The target is a DUF4926 domain-containing protein from cyanobacteria (Cyanophyceae), and the sequence shown may be one domain of it.

Target sequence: MNNFKELDMVALTEDRQTTHFETGVPITLYKRQVGTIVMEYDGKAFEVEFSNNDGTTYAMETVPANQLILLHYQLVTAIA

The binder is a nanobody of 119 residues, starting from: QLQLVESGGGLVQAGGSLRLSCTASGRTYTMGWFRQGPGKEREFVALIVVGNGETYYADSVKGRFTISRDNAKNTLYLQMNSLKSEDTAVYYCAARLRRGGSPRPLGYWGKGTRVTVSS

Backbone model:
């Protein structure tokens, strides 16, 4: 259950300093900031997209697996 | 329009070493190496995040391959030691820009350089 996959929703477990995806301005992504996995690197790290409510990207980050926590946006049903 | 040019591929005997290079025409944020062996899907090899210097490796190459970057030259390297026949593949350099550009995570790819490991 601790393997993330593409399109999983995840949260950061710690703050990250970065720059805005479109403008390049310095920004902080805070602990619990929510994003979507868009690429996997052999389970070691993941590319995570952080999007505004209108779907535009404000950050794209390479994050180690141990700095992510899986979120359940949809109703979780009984898993076989 | 970012361009990536790989070099350094060739024929090498098992147990040997080879160093691949990838020169980028502009600034990058995340860069990595991928490979595609005969009849196989492309697979992840190694990744480096520019800025903090963090590196990540596929289990199949960890301990044998080292990714590094010369920021002044915009050049990515892959040092491959203890080569095995299963390392035979076309090796691709891939990158993402810090801002803008391709909407894909690693939206820029080189044409590849062939590595053949003979027994």
């Amino acid at each position: 259950m601790n393997n993330f996959k593409e399109l999983d929703m995840v949260a950061l477990t710690e703050d990250r300093q970065t720059t805005h995806f479109e403008t390049g301005v310095p920004i902080t992504l805070y602990k619990r900031q929510v994003g979507t996995i868009v690429m996997e690197y052999d389970g070691k790290a993941f590319e995570v997209e952080f999007s505004n409510n209108d779907g535009t990207t404000y950050a794209m980050e390479t994050v180690p697996a141990n700095q992510l926590i899986l979120l359940h946006y949809q109703l979780v049903t009984a898993i076989a | 329009q970012l361009q990536l040019v790989e070099s350094g591929g060739g024929l090498v005997q098992a147990g040997g070493s080879l160093r691949l290079s990838c020169t980028a025409s502009g600034r990058t944020y995340t860069m990595g190496w991928f490979r595609q062996g005969p009849g196989k899907e492309r697979e992840f090899v190694a990744l480096i995040v520019v800025g903090n210097g963090e590196t990540y490796y596929a289990d199949s190459v960890k301990g044998r391959f080292t990714i590094s970057r010369d920021n002044a030259k915009n050049t990515l390297y892959l040092q491959m030691n203890s080569l095995k026949s299963e390392d035979t593949a076309v090796y691709y350099c891939a990158a993402r820009l810090r801002r803008g550009g391709s909407p894909r995570p690693l939206g820029y790819w080189g044409k590849g350089t062939r590595v053949t490991v003979s027994s």

The site spans several strands and nearby loops, mixing acidic target residues such as D42, E47 and E61 with aromatic and nonpolar ones such as F21, M39, Y41 and M60. Numbering is sequential along each chain and follows no antibody scheme. All structures and binding outcomes here are computed, with no experiment behind them.

## Mutant 1: Y29->K

Q: Which direction does predicted binding move with Y29->K, in the binder's CDR1 loop?

A: Upward from the starting design. The tyrosine has no steady partner, whereas the lysine forms a salt bridge with target E61 and hydrogen bonds to T18 and the M60 backbone. These gains seem to outweigh binder R96 losing its polar links to target E47 and M60. K29 is carried forward.

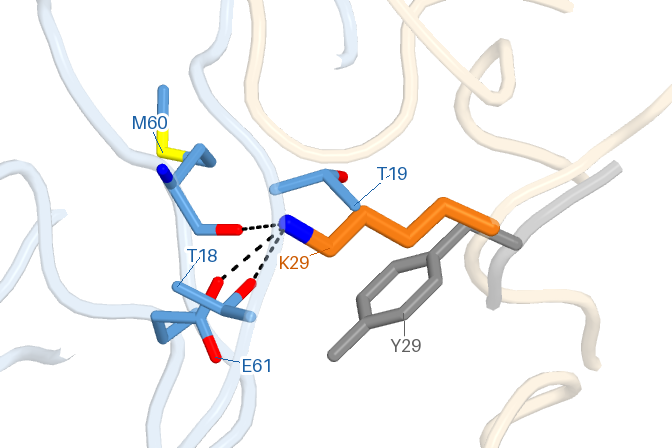
Y29->K, with the old side chain gray, the new one orange, and target T18, T19, M60 and E61 blue. The close-ups each come from a single predicted structure, whose polar contacts are dashed; the text follows the consensus of the predictions, so the two can differ.

## Mutant 2: T30->V

Q: How does the neighboring substitution T30->V compare with the best design so far?

A: It is predicted to bind better. Threonine hydrogen bonds to target T62, while the similarly sized, nonpolar valine only grazes E47 and T62. Binder R96 regains its salt bridge to target E47 and its hydrogen bond to the M60 backbone, which binder K29 releases. The benefit may therefore be indirect. V30 is kept.

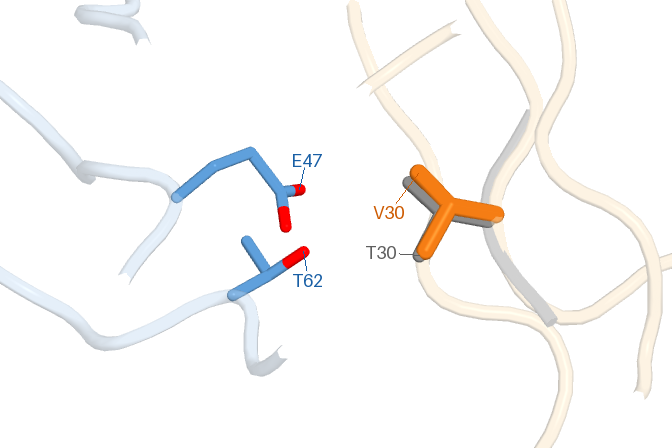
T30->V beside target E47 and T62.

## Mutant 3: V30->N

Q: Is V30->N something I'd regret ordering?

A: Probably; predicted binding gets much worse. Asparagine turns valine's faint contacts with target E47 and T62 into hydrogen bonds, but binder L106 loses its packing against target Y41. The new bonds may not repay the cost of stripping water from an amide. V30 stays.

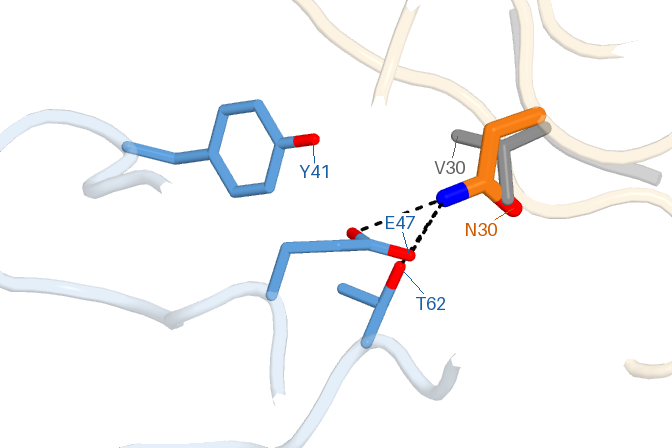
V30->N with target Y41, E47 and T62.

## Mutant 4: R96->F

Q: Could you tell me whether R96->F, early in CDR3, improves affinity?

A: No, predicted affinity drops sharply. Arginine pairs with target E47, hydrogen bonds to the M60 backbone and rests against M60. Phenylalanine offers neither the charge nor a side-chain donor, which plausibly explains why the mutant has no reliable modelled placement.

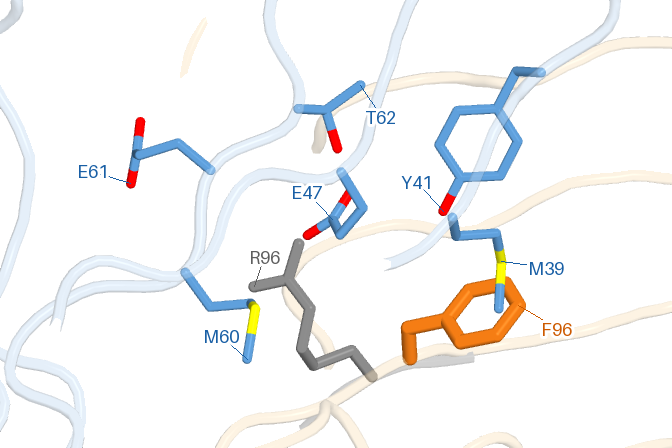
R96->F among target M39, Y41, E47 and M60.

## Mutant 5: Y56->D

Q: With Y56->D, at the far edge of CDR2, does the binder become less sticky?

A: Yes, it is predicted to be far less sticky. Tyrosine lies against target K44, A45 and P64, and with aspartate the binding arrangement becomes uncertain. A short acid could in principle pair with K44, but this patch appears to need the ring's broad surface.

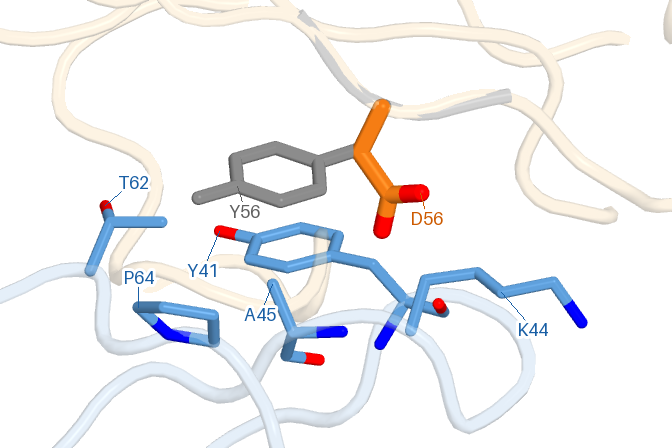
Y56->D laid onto the earlier design's pose, near target K44, A45 and P64.

## Mutant 6: R96->K

Q: Is it true that R96->K would leave binding unaffected?

A: No, binding is expected to fall steeply. Lysine keeps the salt bridge to target E47 and the hydrogen bond to the M60 backbone, though it leans on E47 instead of M60. Charge alone seems insufficient, and arginine's flat, longer-reaching guanidinium group may meet these partners with better geometry.

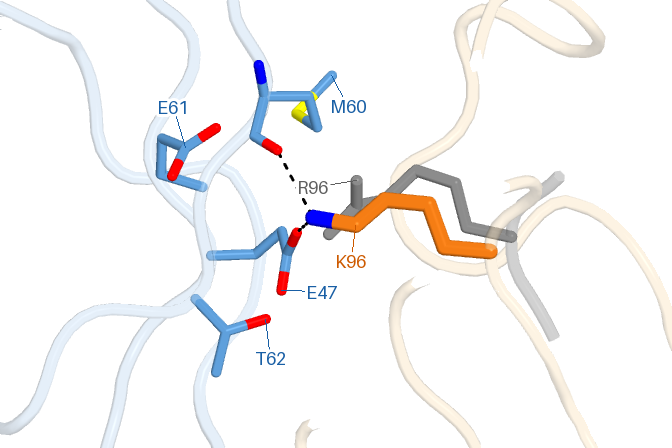
R96->K with target E47, M60, E61 and T62.

## Mutant 7: K29->Y

Q: Which way does predicted binding move with the reversion K29->Y?

A: Far downward. The salt bridge to target E61 and the hydrogen bond to T18 disappear, and tyrosine makes no lasting contact in return. Binder R99 also loses its hydrogen bond to the target's T23 backbone. Lysine thus remains the better choice with V30 in place.

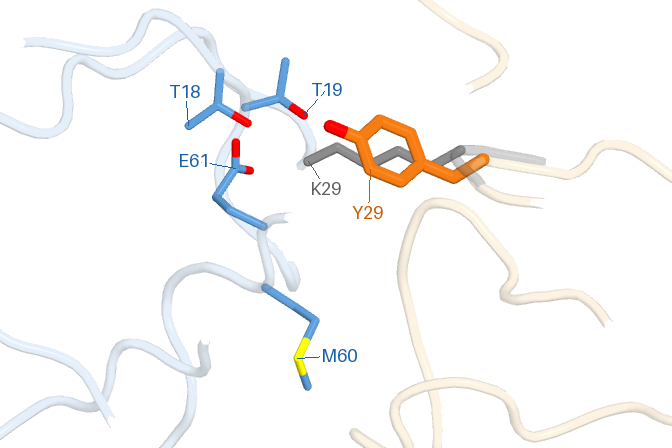
K29->Y near target T18, T19, M60 and E61.

## Mutant 8: L47->S

Q: How does L47->S, in the strand leading into CDR2, measure up to the best design so far?

A: It is predicted to bind far less well. Leucine presses against target Y41, while the serine mutant cannot be placed on the target with confidence. A small polar side chain probably leaves the aromatic ring without its hydrophobic partner.

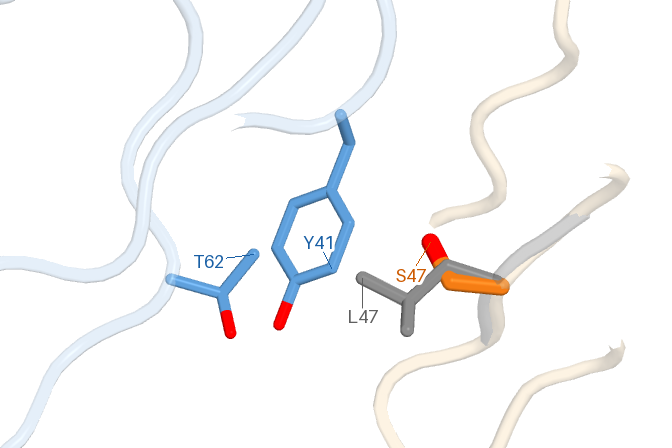
L47->S overlaid on the earlier design's pose, with target Y41 and T62.

## Mutant 9: L106->V

Q: Would I regret ordering L106->V, late in CDR3?

A: Probably; computed binding is much weaker. Leucine covers target M39 and Y41, and valine yields no trustworthy model of the complex. Valine is also nonpolar, but it is shorter and branches closer to the backbone, so it may fail to reach across this patch.

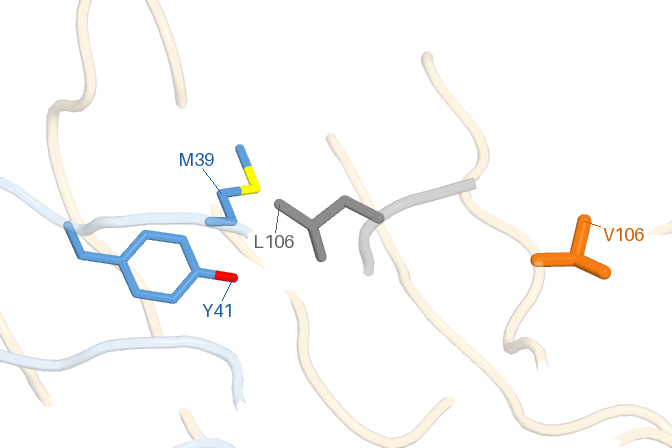
L106->V laid onto the earlier design's pose, beside target M39 and Y41.

## Mutant 10: K29->M

Q: Does K29->M improve affinity for the target?

A: No, predicted affinity drops. Methionine is long and flexible like lysine but uncharged, and it replaces the bonds to target T18 and E61 with nothing persistent. This suggests that lysine's value lies in its charged tip.

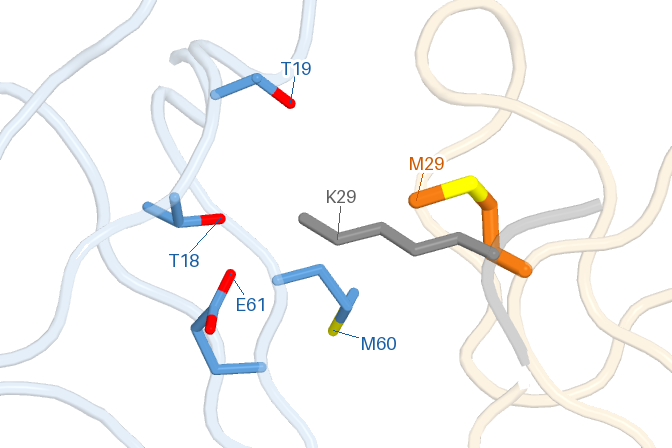
K29->M with target T18, T19, M60 and E61.

## Mutant 11: R96->Y

Q: Does R96->Y make the binder less sticky toward the target?

A: Yes, far less sticky in the prediction. No dependable bound arrangement emerges once arginine's links to target E47 and M60 are removed. Unlike phenylalanine, tyrosine can donate a hydrogen bond, but its neutral ring is apparently still a poor partner for E47.

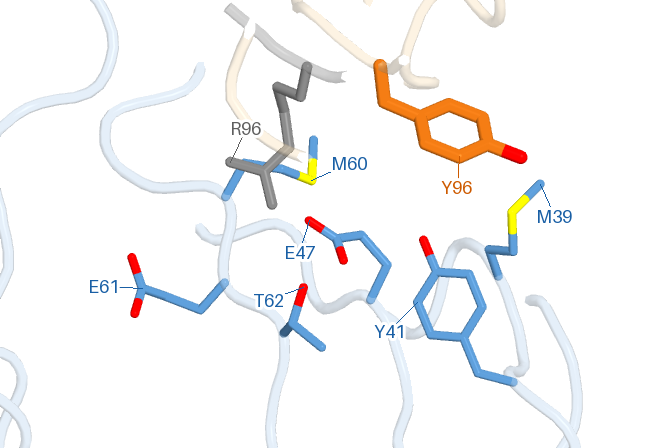
R96->Y among target M39, Y41, E47 and M60.

## Mutant 12: G100->P

Q: Would G100->P, in the middle of CDR3, leave binding unaffected?

A: No, modelled binding falls a long way. Glycine makes a backbone-to-backbone hydrogen bond with target F21, whereas proline merely rests against that residue. Binder R99 also loses its bond to the target's T23 backbone, and binder L106 comes off target Y41. Proline lacks a backbone NH and restricts the chain, so it may distort the loop.

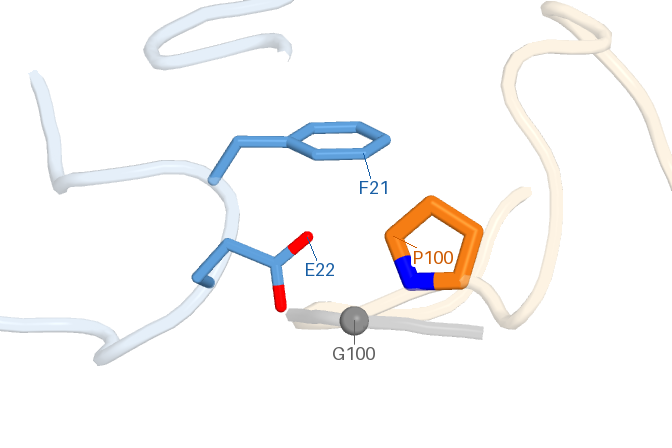
G100->P next to target F21 and E22.

## Mutant 13: L47->V

Q: In which direction does L47->V move predicted binding?

A: Strongly upward. Valine sits against target Y41 just as leucine does, and binder F34 gives up its own contact with Y41. These contacts do not explain the gain, although valine's compact shape and preference for strands could improve the fit. V47 joins K29 and V30 in the best design so far.

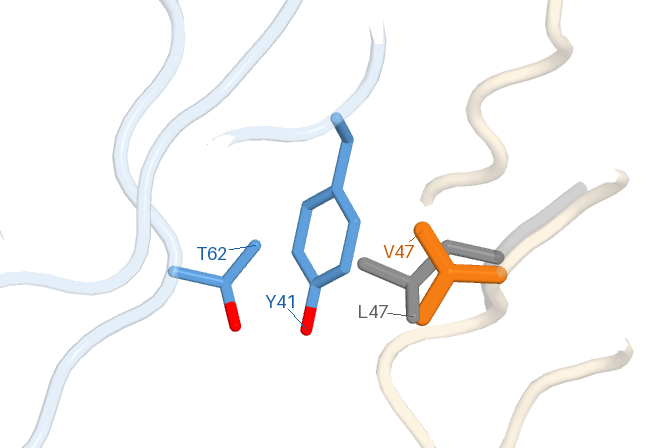
L47->V beside target Y41 and T62.

## Mutant 14: P103->W

Q: How does P103->W, in CDR3, fare against the best design so far?

A: It is expected to bind less well. Proline nestles against target F21, while the much larger tryptophan only brushes F21 and M60. The added bulk seems to find no snug fit, and the loop may also miss proline's rigidity.

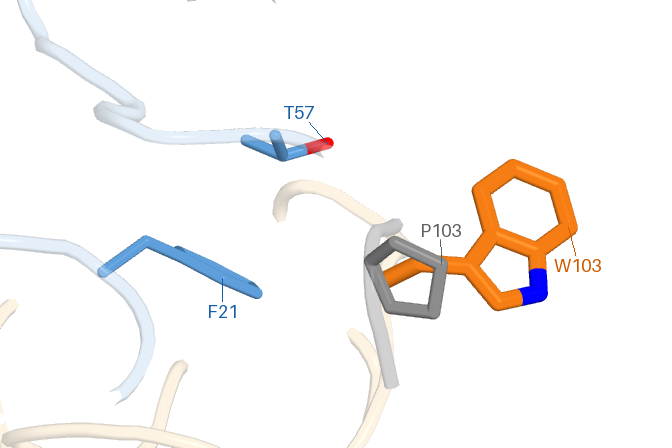
P103->W with target F21 and T57.

## Mutant 15: R96->K with V47

Q: Now that the binder carries V47, is R96->K an order I'd regret?

A: Probably; predicted binding again gets much worse. Lysine reproduces arginine's salt bridge to target E47, its hydrogen bond to the M60 backbone and its packing against M60. Binder K29 even gains a bond to that backbone. The contacts leave the loss unexplained, though finer geometry may be responsible.

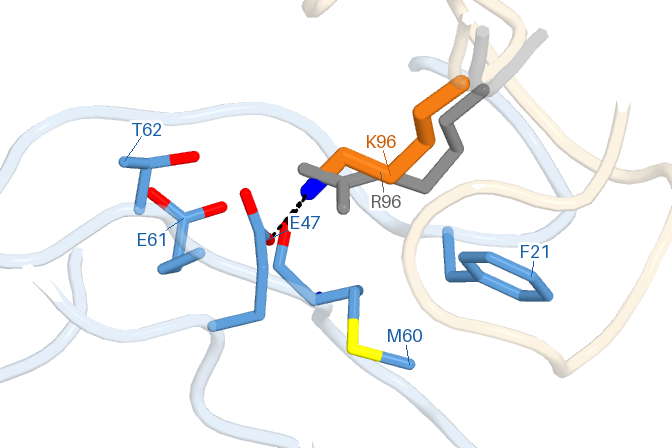
R96->K among target F21, E47, M60, E61 and T62.

## Mutant 16: K29->H

Q: Can you tell me whether K29->H raises affinity?

A: No, computed affinity declines. Histidine holds no steady contact where lysine engages target T18 and E61. It is shorter and mostly uncharged at neutral pH, which fits the inference from tyrosine and methionine that this position benefits from a positive charge.

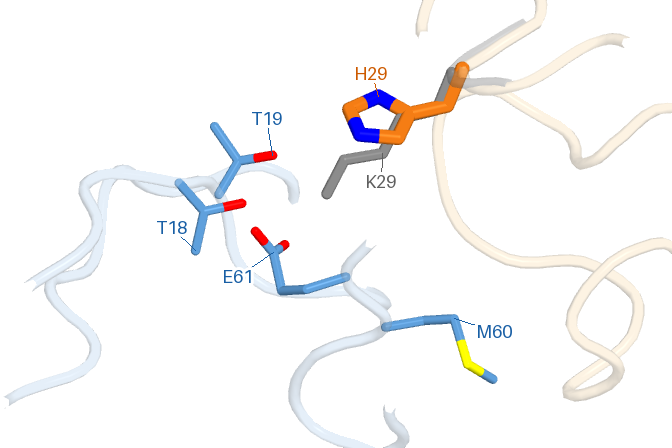
K29->H near target T18, T19, M60 and E61.

## Mutant 17: P103->E

Q: With P103->E, does the binder become less sticky?

A: Yes, it is predicted to be less sticky. Glutamate preserves proline's contact with target F21 but brings a negative charge close to target E22 and E49. Repulsion is a likely cost, perhaps along with a looser loop, as with tryptophan. P103 stays.

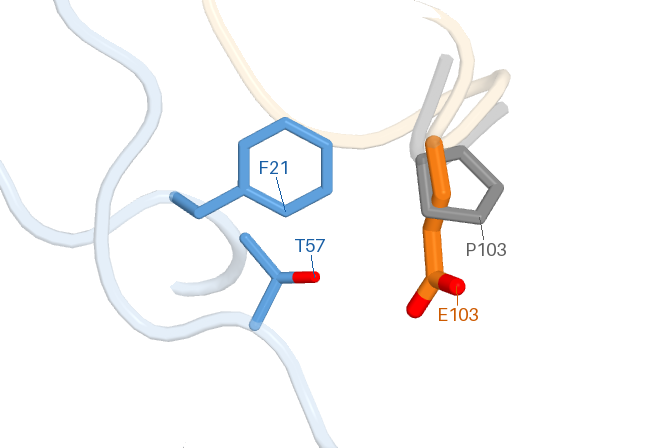
P103->E with target F21 and T57.

## The best design and what the target wants

The best design overall carries Y29->K/T30->V/L47->V. It is predicted to bind far better than the start, and its interface is modelled with confidence.

Final sequence: QLQLVESGGGLVQAGGSLRLSCTASGRTKVMGWFRQGPGKEREFVAVIVVGNGETYYADSVKGRFTISRDNAKNTLYLQMNSLKSEDTAVYYCAARLRRGGSPRPLGYWGKGTRVTVSS

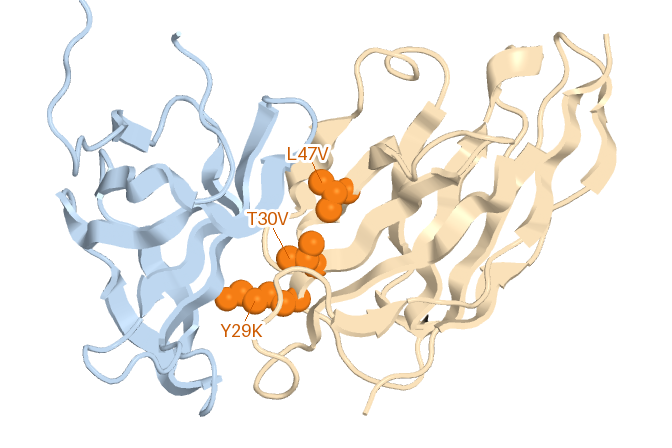
The final complex, with the target pale blue, the binder pale orange, and the side chains that differ from the start as orange spheres.

The predictions favor specific positive side chains opposite the target's acids: lysine at binder position 29, reaching target E61 and T18, and arginine at 96, engaging E47 and M60. At nearby position 30, they prefer valine to threonine or asparagine, even though the polar residues hydrogen bond to the target.

They also favor nonpolar side chains of well-matched size, with binder V47 against target Y41 and the longer L106 across M39 and Y41. Binder Y56 supplies an aromatic surface for target K44, A45 and P64. Around target F21, the preferred binder loop keeps G100 for its backbone hydrogen bond and P103 for packing.

On these predictions, the things to avoid are neutral replacements at binder position 29, lysine or aromatic rings at 96, small polar residues at 47 or 56, a shorter side chain at 106, proline at 100, and great bulk or negative charge at 103.